# Redesigning a minibinder against a YbhB/YbcL family protein

Our target was a YbhB/YbcL family Raf kinase inhibitor-like protein from Enterobacteriaceae.

Target sequence: MKTPLIGLSALLLSSCFTAQAEGLFILQSPAFTDNAMLDKQYAGNAKDNPNCTGKNLSPPVVWSNPPTNTQSFALLVHDPEGGKGLGVTHLVAYNIPASATGFTANELRDGKGFTGGKNTPGSPAWHGPCPPPGSGAHHYTWTLIATDLRADALPAGLTREELLGKLKGHALAAAGLISRFGQ

Starting binder: QSQMERFKKLAEKYVPREKLQEALSDLFTVFAKNPSKEEARRKVREKAKKYGIKDPDALFDLFIEFFGI

The two are predicted to dock like this:
């Protein structure tokens, strides 16, 4: 079948382009552009760590165009340069409702609108950057994962690795954003 | 319920619903560049015609309140 087969393939390609016309799954912040330096106010404030020089405010983030079958989100902030390359996780947030489109200022600090996991310092919320002075500006990688799990599916206290294990087979798409910080 | 939902409901007072997503996306980019507050306010005013923003100064103040920028 020559012409009808070609016509059917073109219709399928048109359907793919129509889905792309709804826009890409994008994560942004009104506080910084992708790959830009964070303001010092967002750096960590842990009293027992002299590398923590900030106020631990959490930056706002916003997202758009998640997959239509999204049932919840997870949001991770991970510094692969942290721990001299072993990695430091700054936020493990999940069970975020499918209706959510972002977090305003300090909601990630305050544990609002998500189930808290366990970041590397052991906190269920945002722990801001505390890089060693002179180690260069680290890449604090924000990963928003759209999932087909319900927003009540996962228990509190999961580490990054445990969360990723639970999301295996359930991740639909991801959107990324990089914030930098060095001192 | 959520602060982001509250923000969007309040922003609908100043931006037509059919323009809201495009306007917010553009304005998030404006603020992300860390302009002075005077420059950011001026840019919101300049975009009023494009997006039908009814009170650009009130919309600017709403951004400051919710995003801490």
């Amino acid at each position: 079948m020559k012409t009808p087969l070609i016509g059917l393939s073109a219709l399928l390609l048109s359907s793919c382009f129509t889905a792309q016309a709804e826009g890409l799954f994008i994560l942004q912040s009104p506080a910084f552009t992708d790959n830009a330096m964070l303001d010092k106010q967002y750096a960590g404030n842990a009293k027992d760590n002299p590398n923590c020089t900030g106020k631990n405010l959490s930056p706002p983030v916003v997202w758009s165009n998640p997959p239509t079958n999204t049932q919840s989100f997870a949001l991770l902030v991970h510094d692969p340069e942290g721990g001299k390359g072993l990695g430091v996780t700054h936020l493990v947030a999940y069970n975020i409702p499918a209706s959510a489109t972002g977090f305003t200022a300090n909601e990630l600090r305050d544990g609002k609108g998500f189930t808290g996991g366990k970041n590397t310092p052991g906190s269920p919320a945002w722990h801001g950057p505390c890089p060693p002075p002179g180690s260069g500006a680290h890449h604090y990688t924000w990963t928003l994962i759209a999932t087909d799990l319900r927003a009540d599916a996962l228990p509190a206290g999961l580490t990054r690795e445990e969360l990723l294990g639970k999301l295996k087979g359930h991740a639909l798409a991801a959107a990324g954003l990089i914030s930098r910080f060095g001192q | 319920q959520s602060q982001m939902e509250r923000f969007k409901k309040l922003a609908e007072k100043y931006v037509p619903r059919e323009k809201l997503q495009e306007a917010l996306s553009d304005l998030f980019t404006v603020f992300a560049k860390n302009p002075s507050k005077e420059e950011a306010r001026r840019k919101v005013r300049e975009k009023a015609k494009k997006y039908g923003i009814k009170d650009p100064d009130a919309l600017f103040d709403l951004f400051i309140e919710f995003f801490g920028i």

Nothing here was measured: all structures and outcomes are computational predictions.

## Trial 1: phenylalanine 67 to histidine

We begin in the binder's fourth helix, where Phe67 rested against the target's Pro30, Pro60 and Thr104. With histidine, the design underperformed in silico against the parent, meaning the best design so far. The new ring kept those neighbours, but was probably too polar for the prolines.

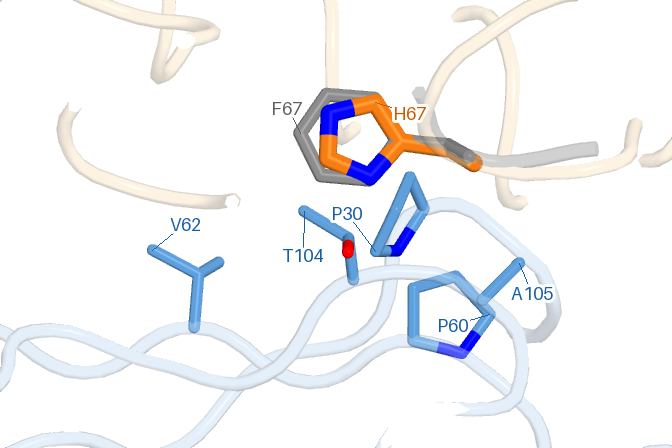
Phenylalanine 67 to histidine near target Pro30, Pro60 and Thr104, with the old side chain gray, the new orange and the target blue. Each close-up shows one of several predicted models, with close polar atoms joined by dashes; only those that persist from model to model count as bonds in the text.

## Trial 2: glycine 68 to tyrosine

Next door, the binder's Gly68 only brushed target Gln41, Tyr42 and Ala105. Tyrosine underperformed badly in silico and found no stable partner. Hydrogen bonds appeared elsewhere, but binder Phe66 lost target Thr104 and Ala105, suggesting that this loop needed glycine's compactness or flexibility.

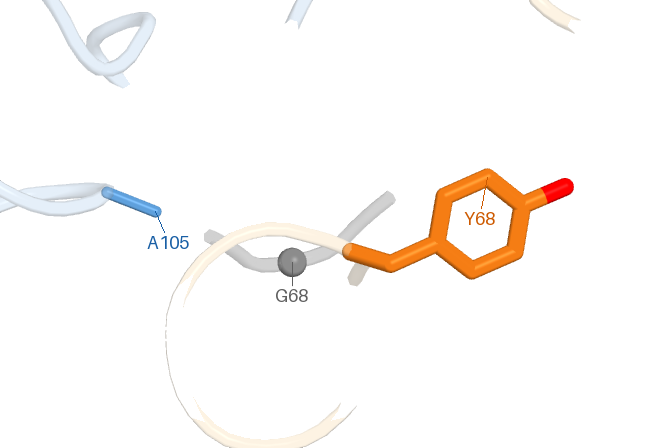
Glycine 68 to tyrosine beside target Ala105.

## Trial 3: methionine 4 to phenylalanine

In the binder's first helix, Met4 nestled against target Val62, Gly102, Phe103 and Thr104. This replacement fell far below the parent in silico, and no reliable complex emerged. A rigid ring may not fit where methionine could bend.

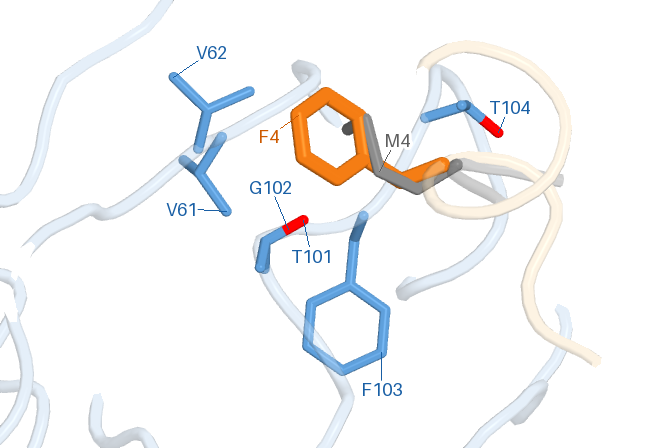
Methionine 4 to phenylalanine near target Val62 and Gly102 through Thr104.

## Trial 4: methionine 4 to tyrosine

What about tyrosine in place of that same methionine, against the same target patch? It too underperformed heavily in silico, leaving the binder's placement uncertain. Ring bulk was again the likely obstacle.

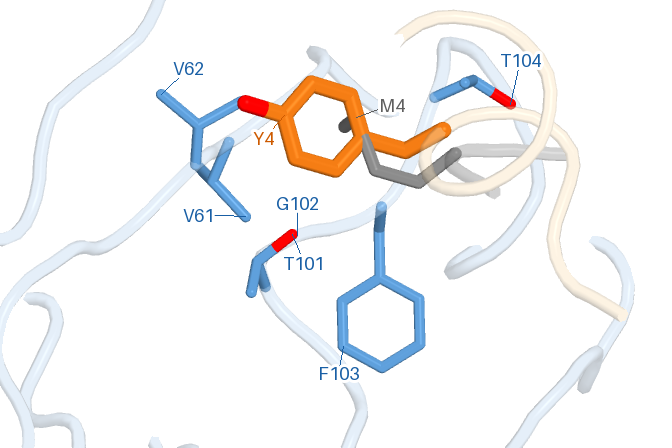
Methionine 4 to tyrosine near target Val62 and Gly102 through Thr104.

## Trial 5: glutamine 3 to arginine

The binder's Gln3 lay against target Thr104 and Glu107. Arginine underperformed by a wide margin in silico, with no dependable binding geometry. You might expect it to pair with glutamate, but perhaps it was too long for the space.

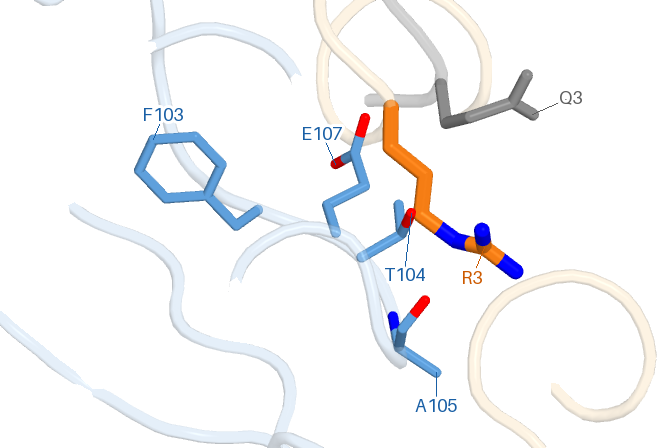
Glutamine 3 to arginine, overlaid on the parent's pose, near target Thr104 and Glu107.

## Trial 6: glutamine 3 to asparagine

Asparagine shortened the same glutamine, beside target Thr104 and Glu107, by one carbon. It outperformed the parent in silico and was carried forward. Both contacts remained and a hydrogen bond to Glu107 formed, so the shorter chain probably positioned its amide better.

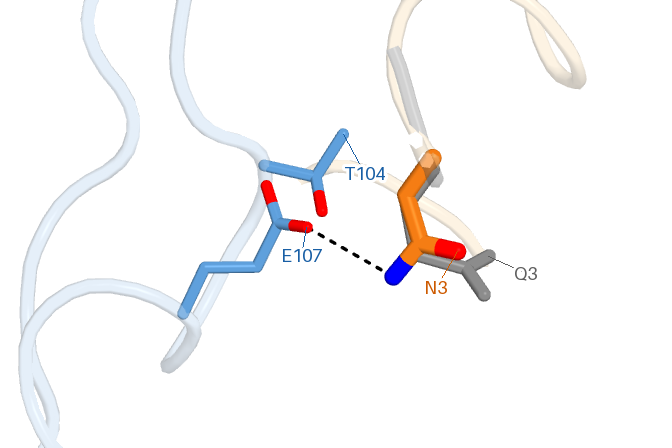
Glutamine 3 to asparagine beside target Thr104 and Glu107.

## Trial 7: serine 25 to glutamine and isoleucine 69 to leucine

The binder's Ser25, in the second helix, had no lasting target contact, while its terminal Ile69 leaned on target Pro30 and Ala31. Together, the replacements outperformed the parent in silico, and both were kept. Gln25 grazed target Gln28 and Ser64, and Leu69 retained isoleucine's partners. Longer reach or a better hydrophobic fit may have helped, but we cannot separate them.

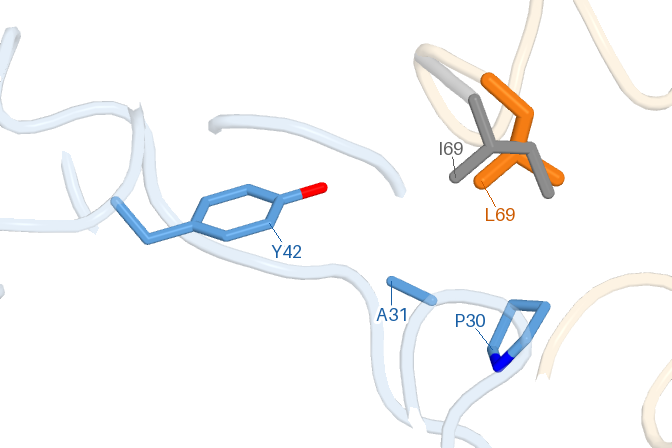
Isoleucine 69 to leucine near target Pro30, Ala31 and Tyr42.

## Trial 8: asparagine 3 to arginine

The binder's Asn3 now touched target Thr104 and hydrogen-bonded to Glu107. Arginine sharply underperformed it in silico, again without a trustworthy placement. Short length seemed to matter more here than complementary charge.

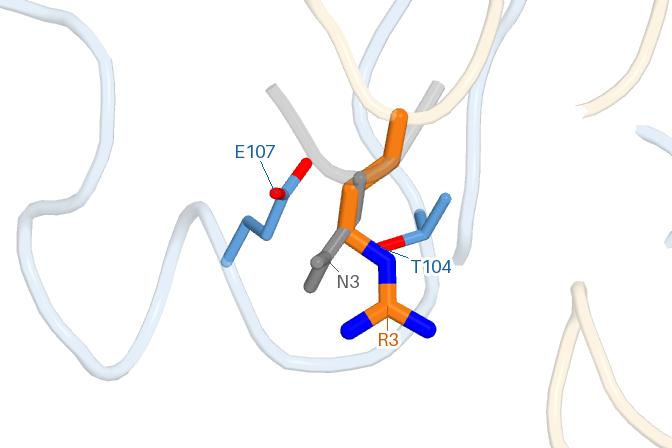
Asparagine 3 to arginine beside target Thr104 and Glu107.

## Trial 9: phenylalanine 67 to isoleucine

Back at binder Phe67, isoleucine replaced the ring covering target Pro30, Pro60 and Thr104. The variant underperformed severely in silico, and its docking was unresolved. Hydrophobicity alone was apparently insufficient, since prolines stack well against flat aromatic faces.

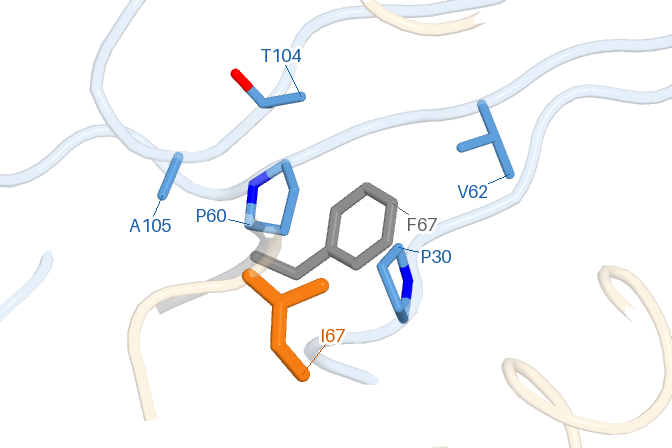
Phenylalanine 67 to isoleucine, overlaid on the parent's pose, near target Pro30, Pro60 and Thr104.

## Trial 10: phenylalanine 67 to tyrosine

Tyrosine added just a hydroxyl to that ring over the target's prolines and Thr104. In silico, the design greatly underperformed. Its contacts were unchanged and do not explain this, though the site may penalize polar atoms, as histidine also suggested.

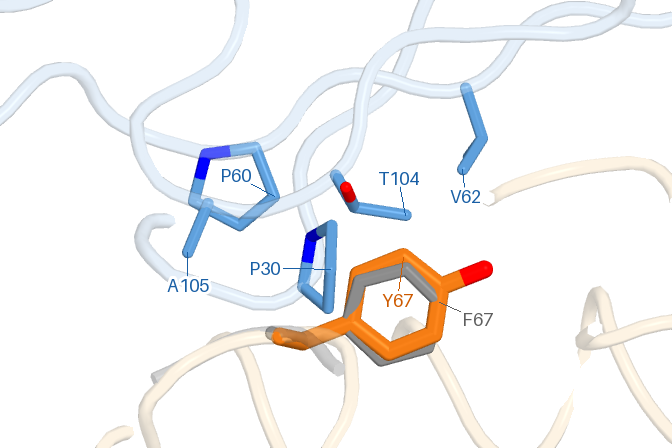
Phenylalanine 67 to tyrosine near target Pro30, Pro60 and Thr104.

## Trial 11: methionine 4 to alanine and phenylalanine 28 to isoleucine

Binder Met4 spanned target Val62 and Gly102 through Thr104, while binder Phe28, in the second helix, met target Pro30 and Val62. The pair underperformed in silico. Ala4 kept only Gly102, adding a backbone hydrogen bond to target Thr101, and Ile28 extended its contacts to target Gln28 and Ser29. Despite new bonds elsewhere, binder Lys8 and Phe66 lost their hydrogen bonds. The smaller side chains may have shifted the binder, but neither can be blamed alone.

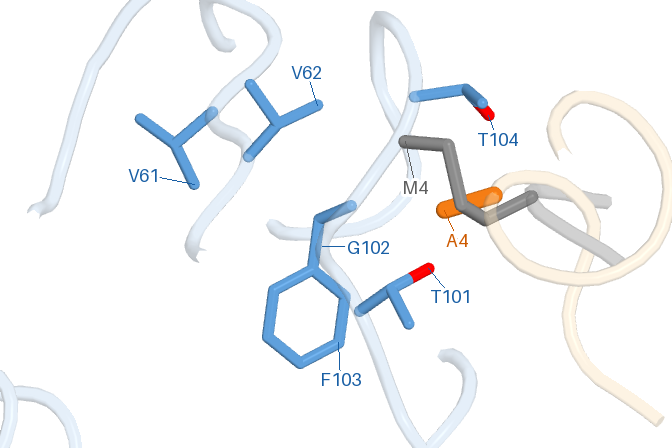
Methionine 4 to alanine near target Val62 and Thr101 through Thr104.

## Trial 12: phenylalanine 28 to tyrosine

Here binder Phe28, against target Pro30 and Val62, changed by itself. Tyrosine outperformed it in silico, giving us a new parent. The contacts stayed the same and offer no explanation; perhaps the hydroxyl suited a partly exposed position.

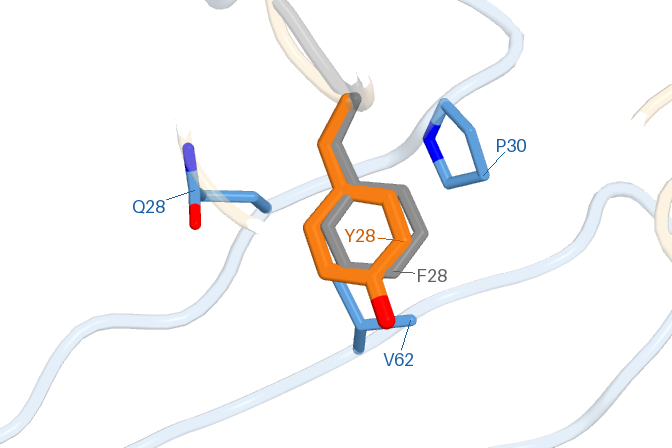
Phenylalanine 28 to tyrosine near target Gln28, Pro30 and Val62.

## Trial 13: glutamate 5 to glycine

The binder's Glu5, in the first helix, scarcely reached target Ser99. Glycine performed on a par with the parent in silico and was not adopted. That faint contact vanished, as did binder Phe31's contact with target Pro30. The glutamate probably contributed little.

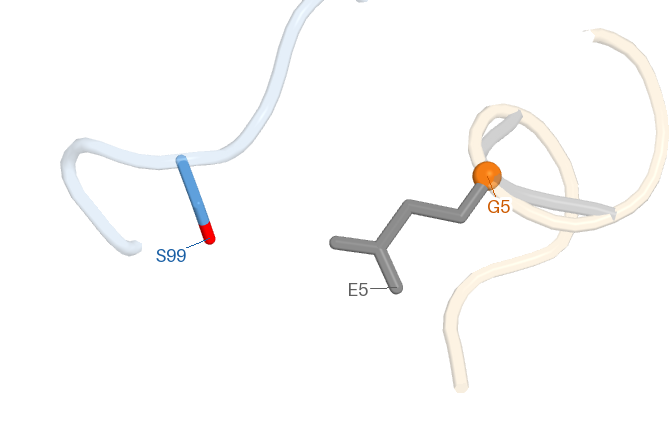
Glutamate 5 to glycine beside target Ser99.

## Trial 14: phenylalanine 31 to tryptophan

In the parent's second helix, Phe31 sat against target Pro30. Tryptophan markedly underperformed in silico. It only skimmed target Pro30 and Ala31, and binder Ala32 lost its backbone hydrogen bonds to Pro30 and Thr33. The larger ring may have wedged the backbones apart.

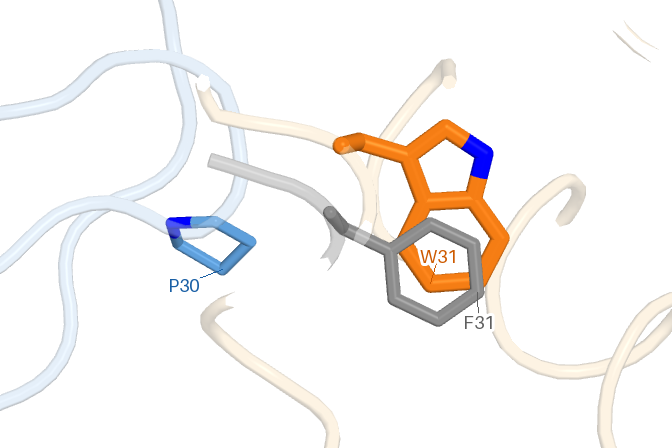
Phenylalanine 31 to tryptophan beside target Pro30.

## Trial 15: phenylalanine 66 to leucine

The binder's Phe66, in the fourth helix, touched target Thr104 and made a backbone hydrogen bond with Ala105. With leucine came a large underperformance in silico and no convincing complex. Leucine has the same backbone, so the ring probably helped hold it in position.

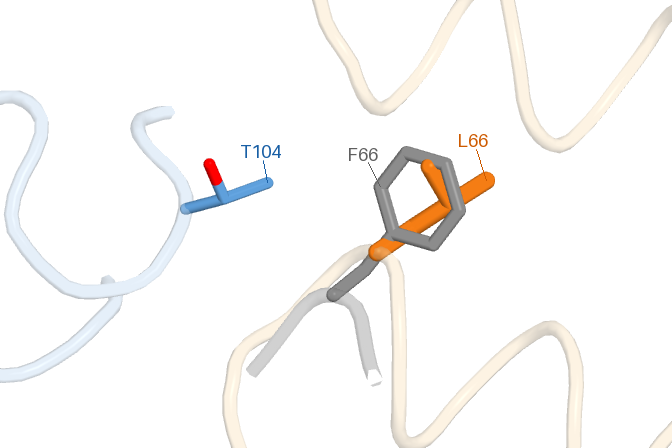
Phenylalanine 66 to leucine beside target Thr104.

## Trial 16: alanine 32 to arginine

The binder's Ala32 was tucked against target Pro30, Phe32 and Thr33, with backbone hydrogen bonds to Pro30 and Thr33. Arginine underperformed steeply in silico. It hydrogen-bonded to target Gln28 and the Ser29 backbone, but the original bonds disappeared. Its bulk likely prevented a close approach.

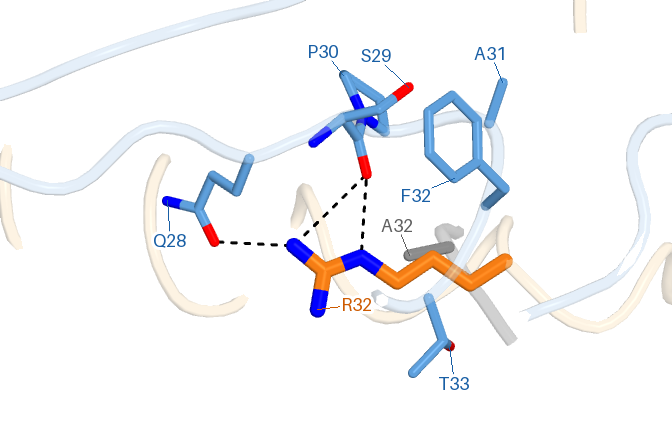
Alanine 32 to arginine along target Gln28 through Thr33.

## Trial 17: alanine 32 to methionine

Methionine offered an uncharged replacement for that alanine against the target's Pro30 loop. In silico, it also far underperformed the parent. It kept alanine's neighbours and reached target Gln28, but lost the Thr33 hydrogen bond, while binder Met4 and Phe31 slipped off target Val62 and Pro30, respectively. Size, then, was the probable shared problem.

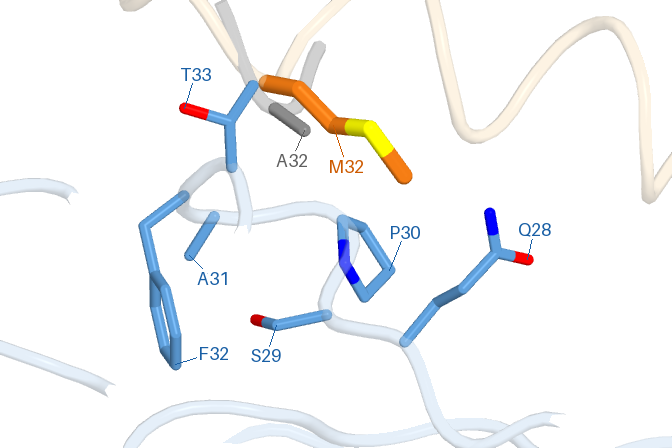
Alanine 32 to methionine along target Gln28 through Thr33.

## Trial 18: tyrosine 28 to phenylalanine and phenylalanine 67 to leucine

Binder Tyr28 contacted target Pro30 and Val62, and binder Phe67 contacted Pro30, Pro60 and Thr104. The combination underperformed drastically in silico, with no reliable placement. Earlier parents had accommodated Phe28, so suspicion fell on losing the ring at 67, though that replacement was not isolated.

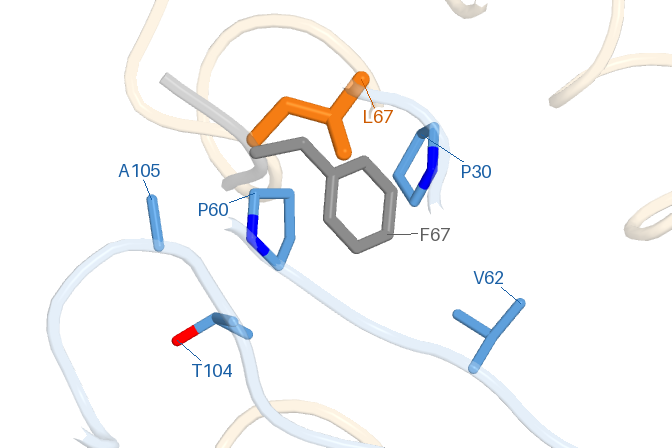
Phenylalanine 67 to leucine near target Pro30, Pro60 and Thr104.

## What this target wants from a binder

The best design came from trial 12 and carried Asn3, Gln25, Tyr28 and Leu69. It far outperformed the starting binder in silico, with a confidently predicted interface.

Final binder: QSNMERFKKLAEKYVPREKLQEALQDLYTVFAKNPSKEEARRKVREKAKKYGIKDPDALFDLFIEFFGL

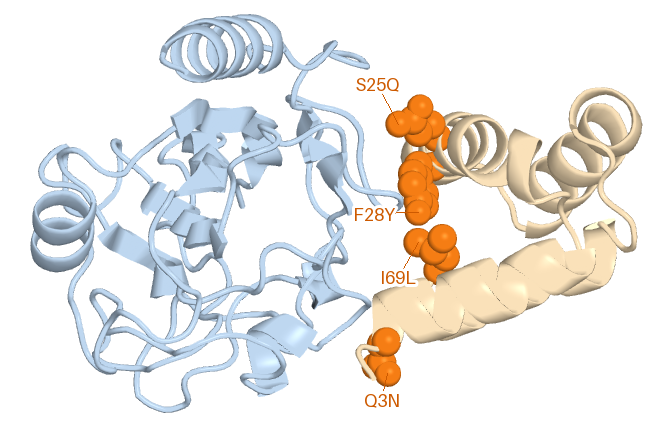
The final complex, with the target pale blue, the binder pale orange and side chains differing from the start as orange spheres.

So what did the predictions favor? Around target Pro30, they favored aromatic binder residues: tyrosine at 28 and phenylalanine at 31 and 67. They also favored a small alanine at 32, where the backbones hydrogen-bonded.

Along target Thr101 through Glu107, the preferences were flexible methionine at binder position 4, phenylalanine at 66 and a short amide at 3. In the final model, Asn3 hydrogen-bonded to target Thr104 rather than Glu107, Lys8 to Thr101, and Gln25 to Ser64. Leu69 rested on target Ala31, though it and Gln25 were only tested together.

The predictions argued against arginine at binder position 3, rings at 4, extra bulk at 31, 32 or 68, leucine at 66, and polar rings or branched chains at 67. They favored preserving the close fit at the target's loops over reaching for extra contacts.